Target, a bacterial DUF2442 domain-containing protein: MEFLPSVIRAEYRGGYRLHLTFNDNSQGTVDFARWFNGPIFEPLKDQGYFRRFFLEGGTVSWPNGADIAPETLYEHATSGQPA

Starting minibinder, 93 residues: SNRTYNLGLEDKGNYVNLVLLVDLNDPSRAVLRVEAPKEMSMDRVYKIMKKYADEIREVVEEILGPYVGKLRVIMPDGREMSFDEFIREVRSR

Predicted structure:
């Protein structure tokens, strides 16, 4: 079966960085600023708002509906390592 | 459905994470866990949290609304308290 990454833990690491743990216990720190383009992501440029993230559905989300696909987070957290 | 809200607190490269576990079907069962590195003293944990005391209260109250009165807070040393007791301790230490 195909591996479906799911974020099970996220910890703030300053700026726009979160340290993520996935359902296979792999981990990595991801800088989310790379995705801050477009209106839904504009509020995340405020670090106070960025720090209000939550985990739902196996990924990181914000109250305005912004989220990033878990597969994308997995790739960046693991530096492109094969699953 | 469950949500795990995080509020990351930082002071000079040291991090404390407040993790609010919410069952969206029953928010009265929510739990707030204070997570810190095992090596971090409770004095340092409180020092960091004190910087953010108003934000902690505002964010948790925004998420839970009337359910904040039932919220239990679990400290890194295992102590358990109400949210009101927690905020008072954070502000007084």
């Amino acid at each position: 079966m195909e591996f479906l990454p799911s974020v099970i833990r996220a910890e703030y690491r300053g700026g726009y960085r979160l340290h993520l743990t996935f359902n296979d216990n792999s981990q990595g720190t991801v800088d989310f600023a790379r995705w801050f383009n477009g209106p839904i992501f504009e509020p995340l440029k405020d670090q106070g708002y960025f720090r209000r993230f939550f985990l739902e559905g196996g990924t990181v989300s914000w109250p305005n509906g912004a989220d990033i696909a878990p597969e994308t987070l997995y790739e960046h957290a693991t530096s492109g390592q094969p699953a | 459905s469950n949500r795990t809200y995080n509020l990351g607190l930082e002071d000079k490269g040291n991090y404390v994470n407040l993790v609010l576990l919410v069952d969206l079907n029953d928010p009265s069962r929510a739990v707030l866990r204070v997570e810190a590195p095992k090596e971090m003293s409770m004095d340092r944990v409180y020092k960091i949290m004190k910087k953010y005391a108003d934000e902690i209260r505002e964010v948790v109250e925004e998420i839970l609304g009337p359910y904040v009165g039932k919220l239990r807070v679990i400290m890194p040393d295992g102590r358990e308290m109400s949210f009101d007791e927690f905020i008072r301790e954070v502000r007084s230490r």

The site spans target strand residues Ala10 to Gly14, Arg17 and Arg52 to Glu56, plus helical Gly48 and Arg51. The binder's first strand runs alongside target Arg51 to Glu56, its second meets Glu11 to Gly14, and its first helix faces Arg52. Structures and binding effects here are computed, not measured, and may be mistaken.

Each variant is built on and compared with the incumbent, the best design so far. Swaps are always in the binder.

Q: Loop residue Pro27 has no steady target contact. How does Pro27Leu rate for predicted binding?

A: Beneficial, most likely, and it becomes the incumbent. Leu27 makes no steady contact either, but binder Gly8 gains a backbone hydrogen bond with target Arg51, while binder Asn6 loses its bond to target Ala10. A more flexible loop may let the strand settle differently.

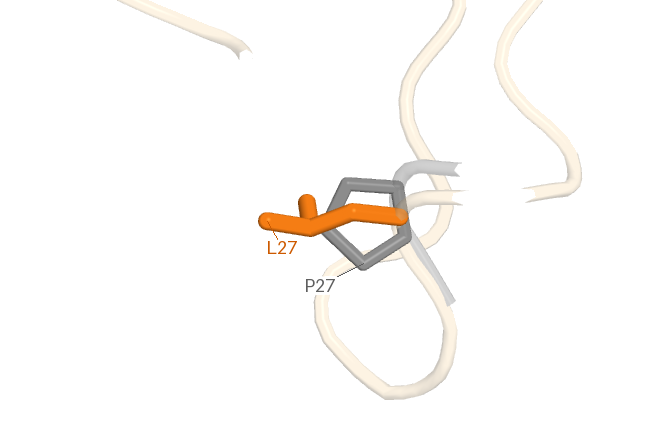
Pro27Leu, with the old side chain gray and the new orange; target residues, blue in close-ups, are too distant to appear. Dashes in these pictures mark polar contacts in a single prediction; the text follows the consensus of the predictions, so the two can differ.

Q: Asn2, in the first strand, grazes target Leu55 and Glu56; strand Val19 and helical Pro66 lack steady contacts. Is Asn2Leu+Val19Met+Pro66Gly predicted to strengthen or weaken the complex?

A: Weaken it greatly. Leu2 only brushes target Glu56, Met19 brushes target Arg9, and Gly66 stays clear. Binder Arg3 stops packing against target Glu56, but no single swap can be blamed.

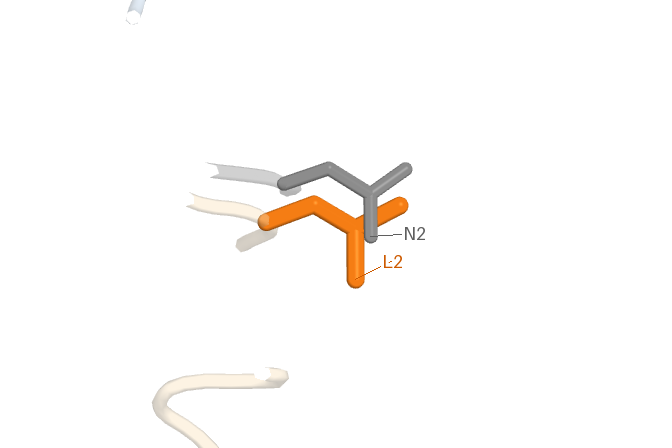
Asn2Leu, with no target residue close enough to draw.

Q: Gly8, in the first strand, hydrogen-bonds through its backbone to target Arg51. Should the Gly8Trp variant bind less or more avidly than the incumbent?

A: Far less avidly, by prediction. No reliable bound arrangement emerges. The strands probably approach too closely here to admit an indole ring.

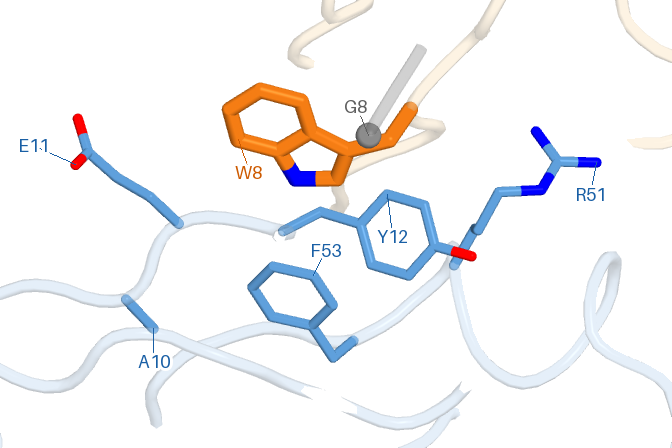
Gly8Trp near target Ala10, Glu11, Tyr12, Arg51 and Phe53.

Q: Strand Glu10 grazes target Tyr12, strand Glu35 salt-bridges target Arg9 near like-charged Glu11, and helical Glu62 salt-bridges target Arg52. What is the predicted net effect of Glu10Lys+Glu35Gln+Glu62Lys?

A: A large net loss in binding, with the binder's placement uncertain. Trading acids for lysines and an amide plausibly suits this arginine-rich surface poorly, though the swaps cannot be separated.

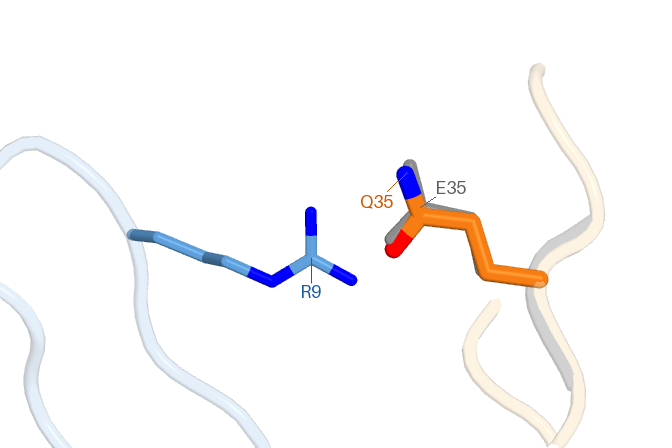
Glu35Gln near target Arg9, with the variant laid onto the earlier design's pose.

Q: Terminal Ser1 brushes target Glu56. In the first helix, Glu55 salt-bridges target Arg51 and Val59 rests against target Arg52. Is the computed effect of Ser1Gly+Glu55Pro+Val59Ser on affinity positive, negative or null?

A: Strongly negative, and no convincing complex forms. Proline removes a charge and may break the helix, while serine offers less nonpolar surface. Either could contribute.

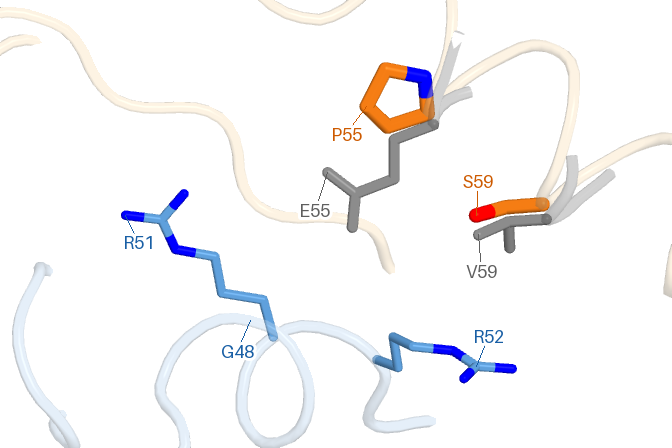
Glu55Pro+Val59Ser near target Gly48, Arg51 and Arg52.

Q: Strand Asn6 packs against target Phe53 and pairs with its backbone, loop Leu24 grazes target Glu56, and Glu35 salt-bridges target Arg9. How does Asn6Asp+Leu24Met+Glu35Asn rate for predicted binding?

A: Beneficial, most likely, and all three carry forward. Asp6 lies against target Glu11 and Phe53 and bonds to Tyr12's backbone. Met24 still grazes target Glu56, Asn35 loses contact, and binder Ser1 gains a hydrogen bond to Glu56. However, the backbone pairing of binder positions 6 and 8 lapses, as does binder Asn17's bond to target Tyr12. These mixed changes single out no cause.

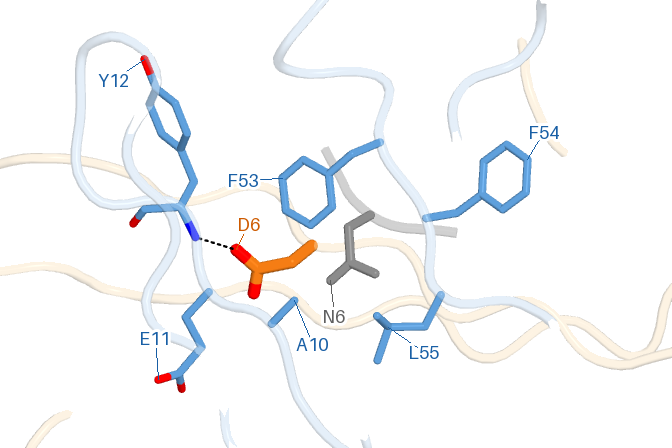
Asn6Asp near target Ala10 to Tyr12 and Phe53 to Leu55.

Q: Leu21, in the second strand, has no steady target contact. Is Leu21Pro expected to strengthen or weaken the complex?

A: Strengthen it, giving a new incumbent. Pro21 also stays off the target, and binder Asp6 loses its bond to target Tyr12. The contacts do not explain the gain.

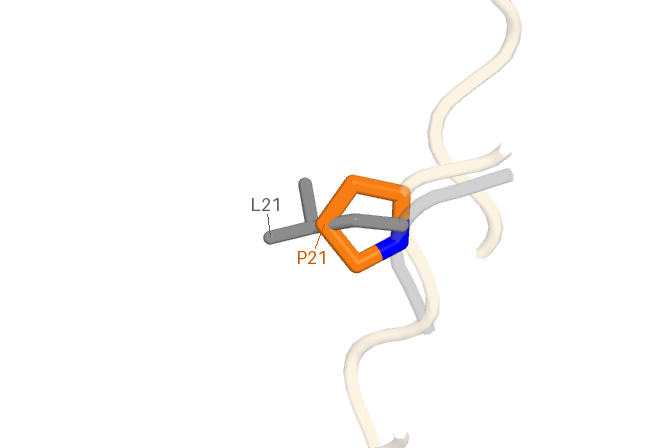
Leu21Pro, with no target residue close enough to draw.

Q: Tyr52, in the first helix, lightly touches target Arg51. Should the Tyr52Glu variant bind less or more avidly?

A: Far less avidly, as modelled. Glu52 salt-bridges target Arg51, but binder Glu55 loses its own bridge there, and binder Tyr15 loses a hydrogen bond to target Gly14. The new acid seems merely to displace an existing partner while sacrificing aromatic bulk.

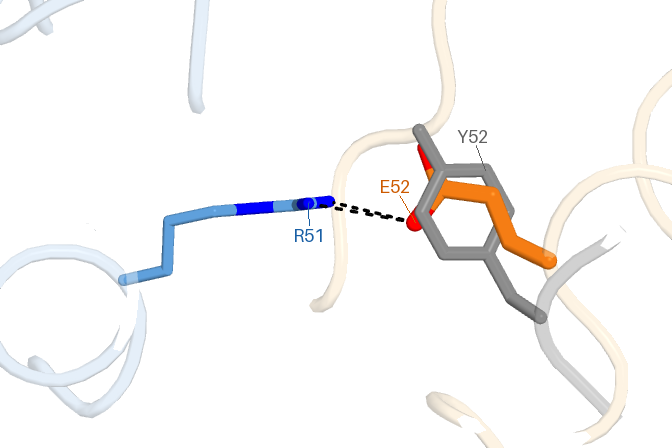
Tyr52Glu beside target Arg51.

Q: Asn35, in the third strand, has no steady target contact. What net effect is predicted for Asn35Glu?

A: Essentially none, so Asn35 stays. The salt bridge to target Arg9 returns, perhaps offset by repulsion from target Glu11.

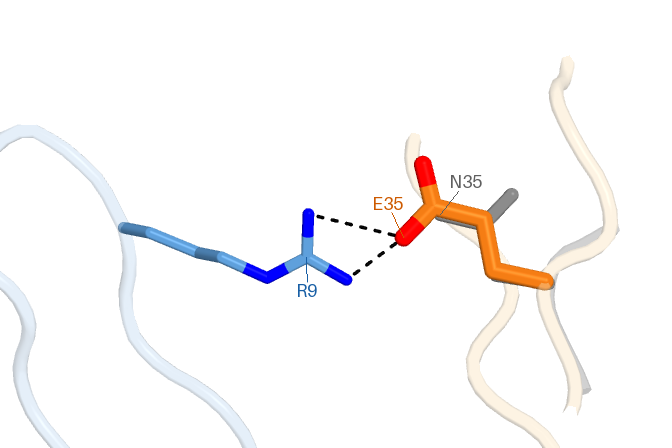
Asn35Glu beside target Arg9.

Q: Asn17, in the second strand, packs against target Glu11 and hydrogen-bonds to target Arg13. Is the predicted effect of Asn17Gln on affinity positive, negative or null?

A: Negative. Gln17 keeps the same partners, so the contacts offer no explanation. Its longer side chain may cost more to hold still.

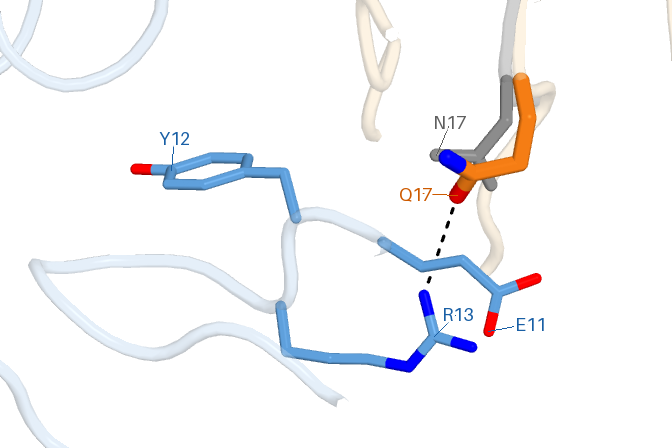
Asn17Gln near target Glu11, Tyr12 and Arg13.

Q: Asp6 now just packs against target Phe53. How does Asp6Asn rate for predicted binding?

A: Beneficial, most likely, and it joins the incumbent. Backbone pairing returns between binder Asn6 and target Phe53, and between binder Gly8 and target Arg51. Binder Asn17 trades its bond with target Arg13 for Tyr12's backbone, while binder Glu62 loses its salt bridge. A neutral amide probably sits better than an acid near target Glu11, suggesting that Asp6 was a passenger in the earlier triple swap.

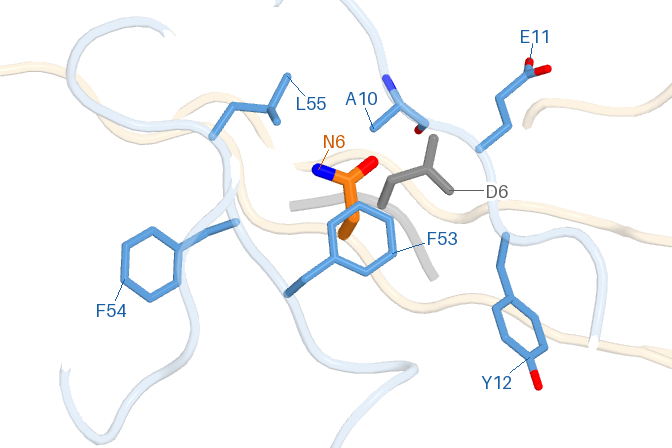
Asp6Asn near target Ala10 to Tyr12 and Phe53 to Leu55.

Q: Leu7, in the first strand, grazes target Arg51 and Arg52. Is Leu7Ile predicted to strengthen or weaken the complex?

A: Weaken it greatly. Ile7 grazes only Arg51, too small a change to explain the drop. Branching next to the backbone might disturb the binder's own packing.

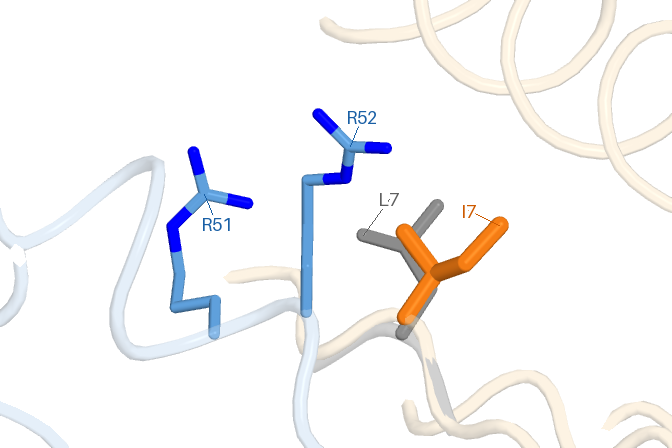
Leu7Ile near target Arg51 and Arg52.

Q: In the first strand, Arg3 and Tyr5 lie against target Phe54, Arg3 also salt-bridges target Glu56, and Glu10 brushes target Tyr12. Should the Arg3Tyr+Tyr5Arg+Glu10Asp variant bind less or more avidly?

A: Far less avidly, by prediction, with no dependable docked structure. Exchanging the charge and the ring probably mismatches both with their partners, though Asp10 may share the blame.

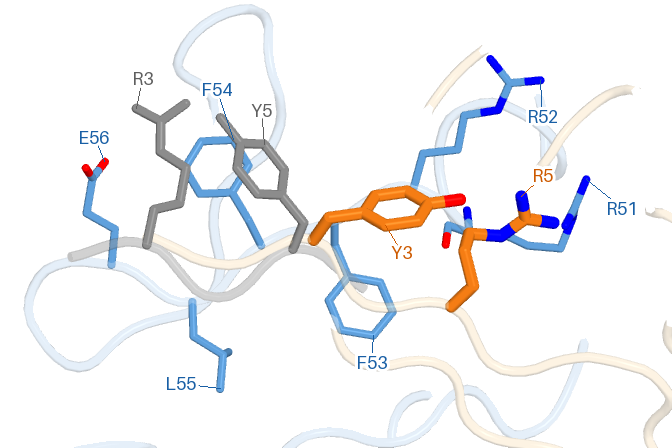
Arg3Tyr+Tyr5Arg near target Arg51 to Glu56, with the variant laid onto the earlier design's pose.

Q: Leu9, in the first strand, lightly touches target Tyr12 and Arg51. What is the computed net effect of Leu9Trp?

A: A large net loss in binding. Trp9 presses against target Arg51, but binder Asn6 and Gly8 lose their backbone pairing. The ring may not fit without shifting the strand.

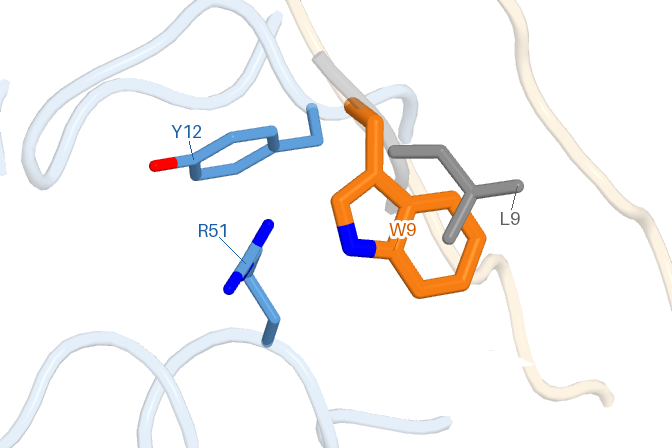
Leu9Trp near target Tyr12 and Arg51.

Q: Asn6 packs against target Phe53 and pairs with its backbone. Is the predicted effect of Asn6Tyr on affinity positive, negative or null?

A: Roughly null, so Asn6 stays. Tyr6 keeps those contacts, adds packing against target Ala10 and Leu55, and bonds to Ala10's backbone. Pairing seems to matter more here than side-chain size: asparagine and tyrosine preserve it, whereas aspartate does not.

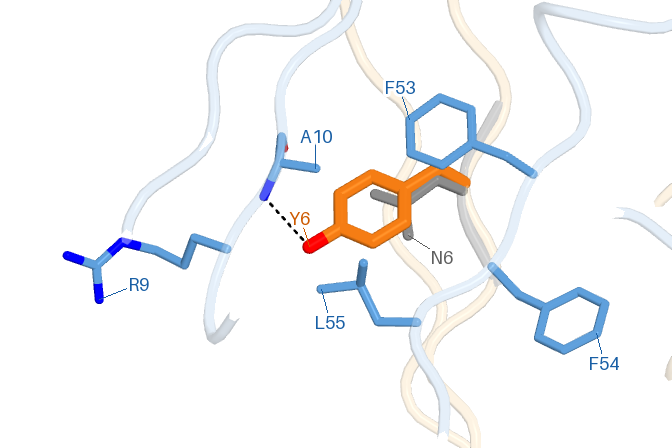
Asn6Tyr near target Arg9, Ala10 and Phe53 to Leu55.

Q: Leu9 still brushes target Tyr12 and Arg51. How does Leu9Val rate for predicted binding?

A: Very harmful, most likely. Val9 brushes only Arg51. Binder Gly8 loses its backbone pairing, and binder Glu62 replaces Glu55 as the partner of target Arg52. Binder Asn6 gains a bond to target Ala10, apparently too little to compensate. Since both larger and smaller residues disrupt Gly8's pairing, leucine's shape probably positions the strand.

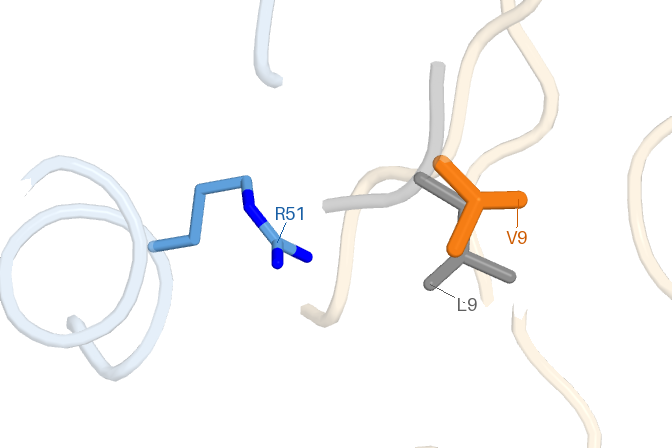
Leu9Val beside target Arg51.

Q: Arg3 and Tyr5 cover target Phe54, with Arg3 salt-bridging Glu56. Tyr15, in the second strand, lies across target Tyr12 to Gly14 and bonds to Arg13's backbone. Is Arg3Leu+Tyr5Lys+Tyr15Asn expected to strengthen or weaken the complex?

A: Weaken it greatly, leaving no trustworthy placement. Losing the charge partner and both rings probably undermines separate patches at once, in unknown proportions.

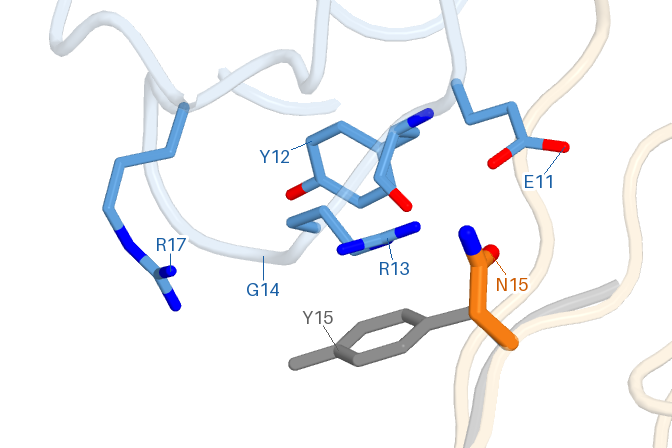
Tyr15Asn near target Glu11 to Gly14 and Arg17, with the variant laid onto the earlier design's pose.

The best design overall carries Leu21Pro+Leu24Met+Pro27Leu+Glu35Asn, with position 6 back to asparagine. It is predicted to bind far better than the start, through a confidently modelled interface, although none of its swaps makes a steady target contact.

Final sequence: SNRTYNLGLEDKGNYVNLVLPVDMNDLSRAVLRVNAPKEMSMDRVYKIMKKYADEIREVVEEILGPYVGKLRVIMPDGREMSFDEFIREVRSR

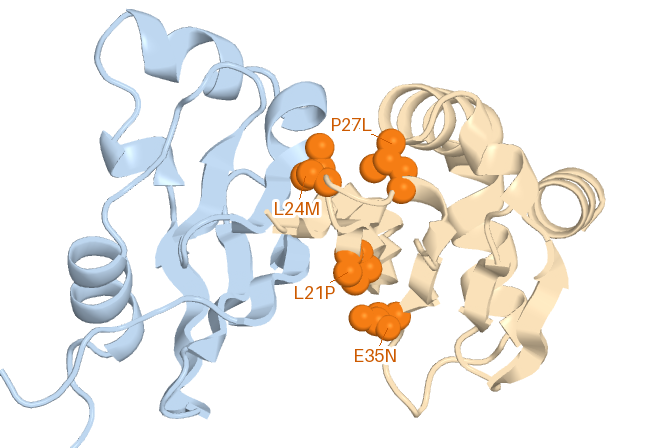
The final complex, target pale blue and binder pale orange, with side chains that differ from the start as orange spheres.

The predictions favor a binder strand whose backbone pairs with target Leu55, Phe53 and Arg51 through positions 4, 6 and 8. That strand does best with uncharged asparagine or tyrosine at 6, glycine at 8, and leucines at 7 and 9. Binder Asn17 suits target Glu11 and Tyr12, and binder Tyr52 suits target Arg51.

Other favored contacts rest on combined swaps, so are less certain: binder Arg3 and Tyr5 at target Phe54 and Glu56, binder Tyr15 over target Tyr12 to Gly14, and binder Glu55 and Val59 at target Arg51 and Arg52.

The predictions discourage bulk at binder position 8, reshaping 7 or 9, lengthening 17, and acids at 6 or 52. An added salt bridge or ring contact alone brings no predicted gain, particularly when it displaces existing bonds.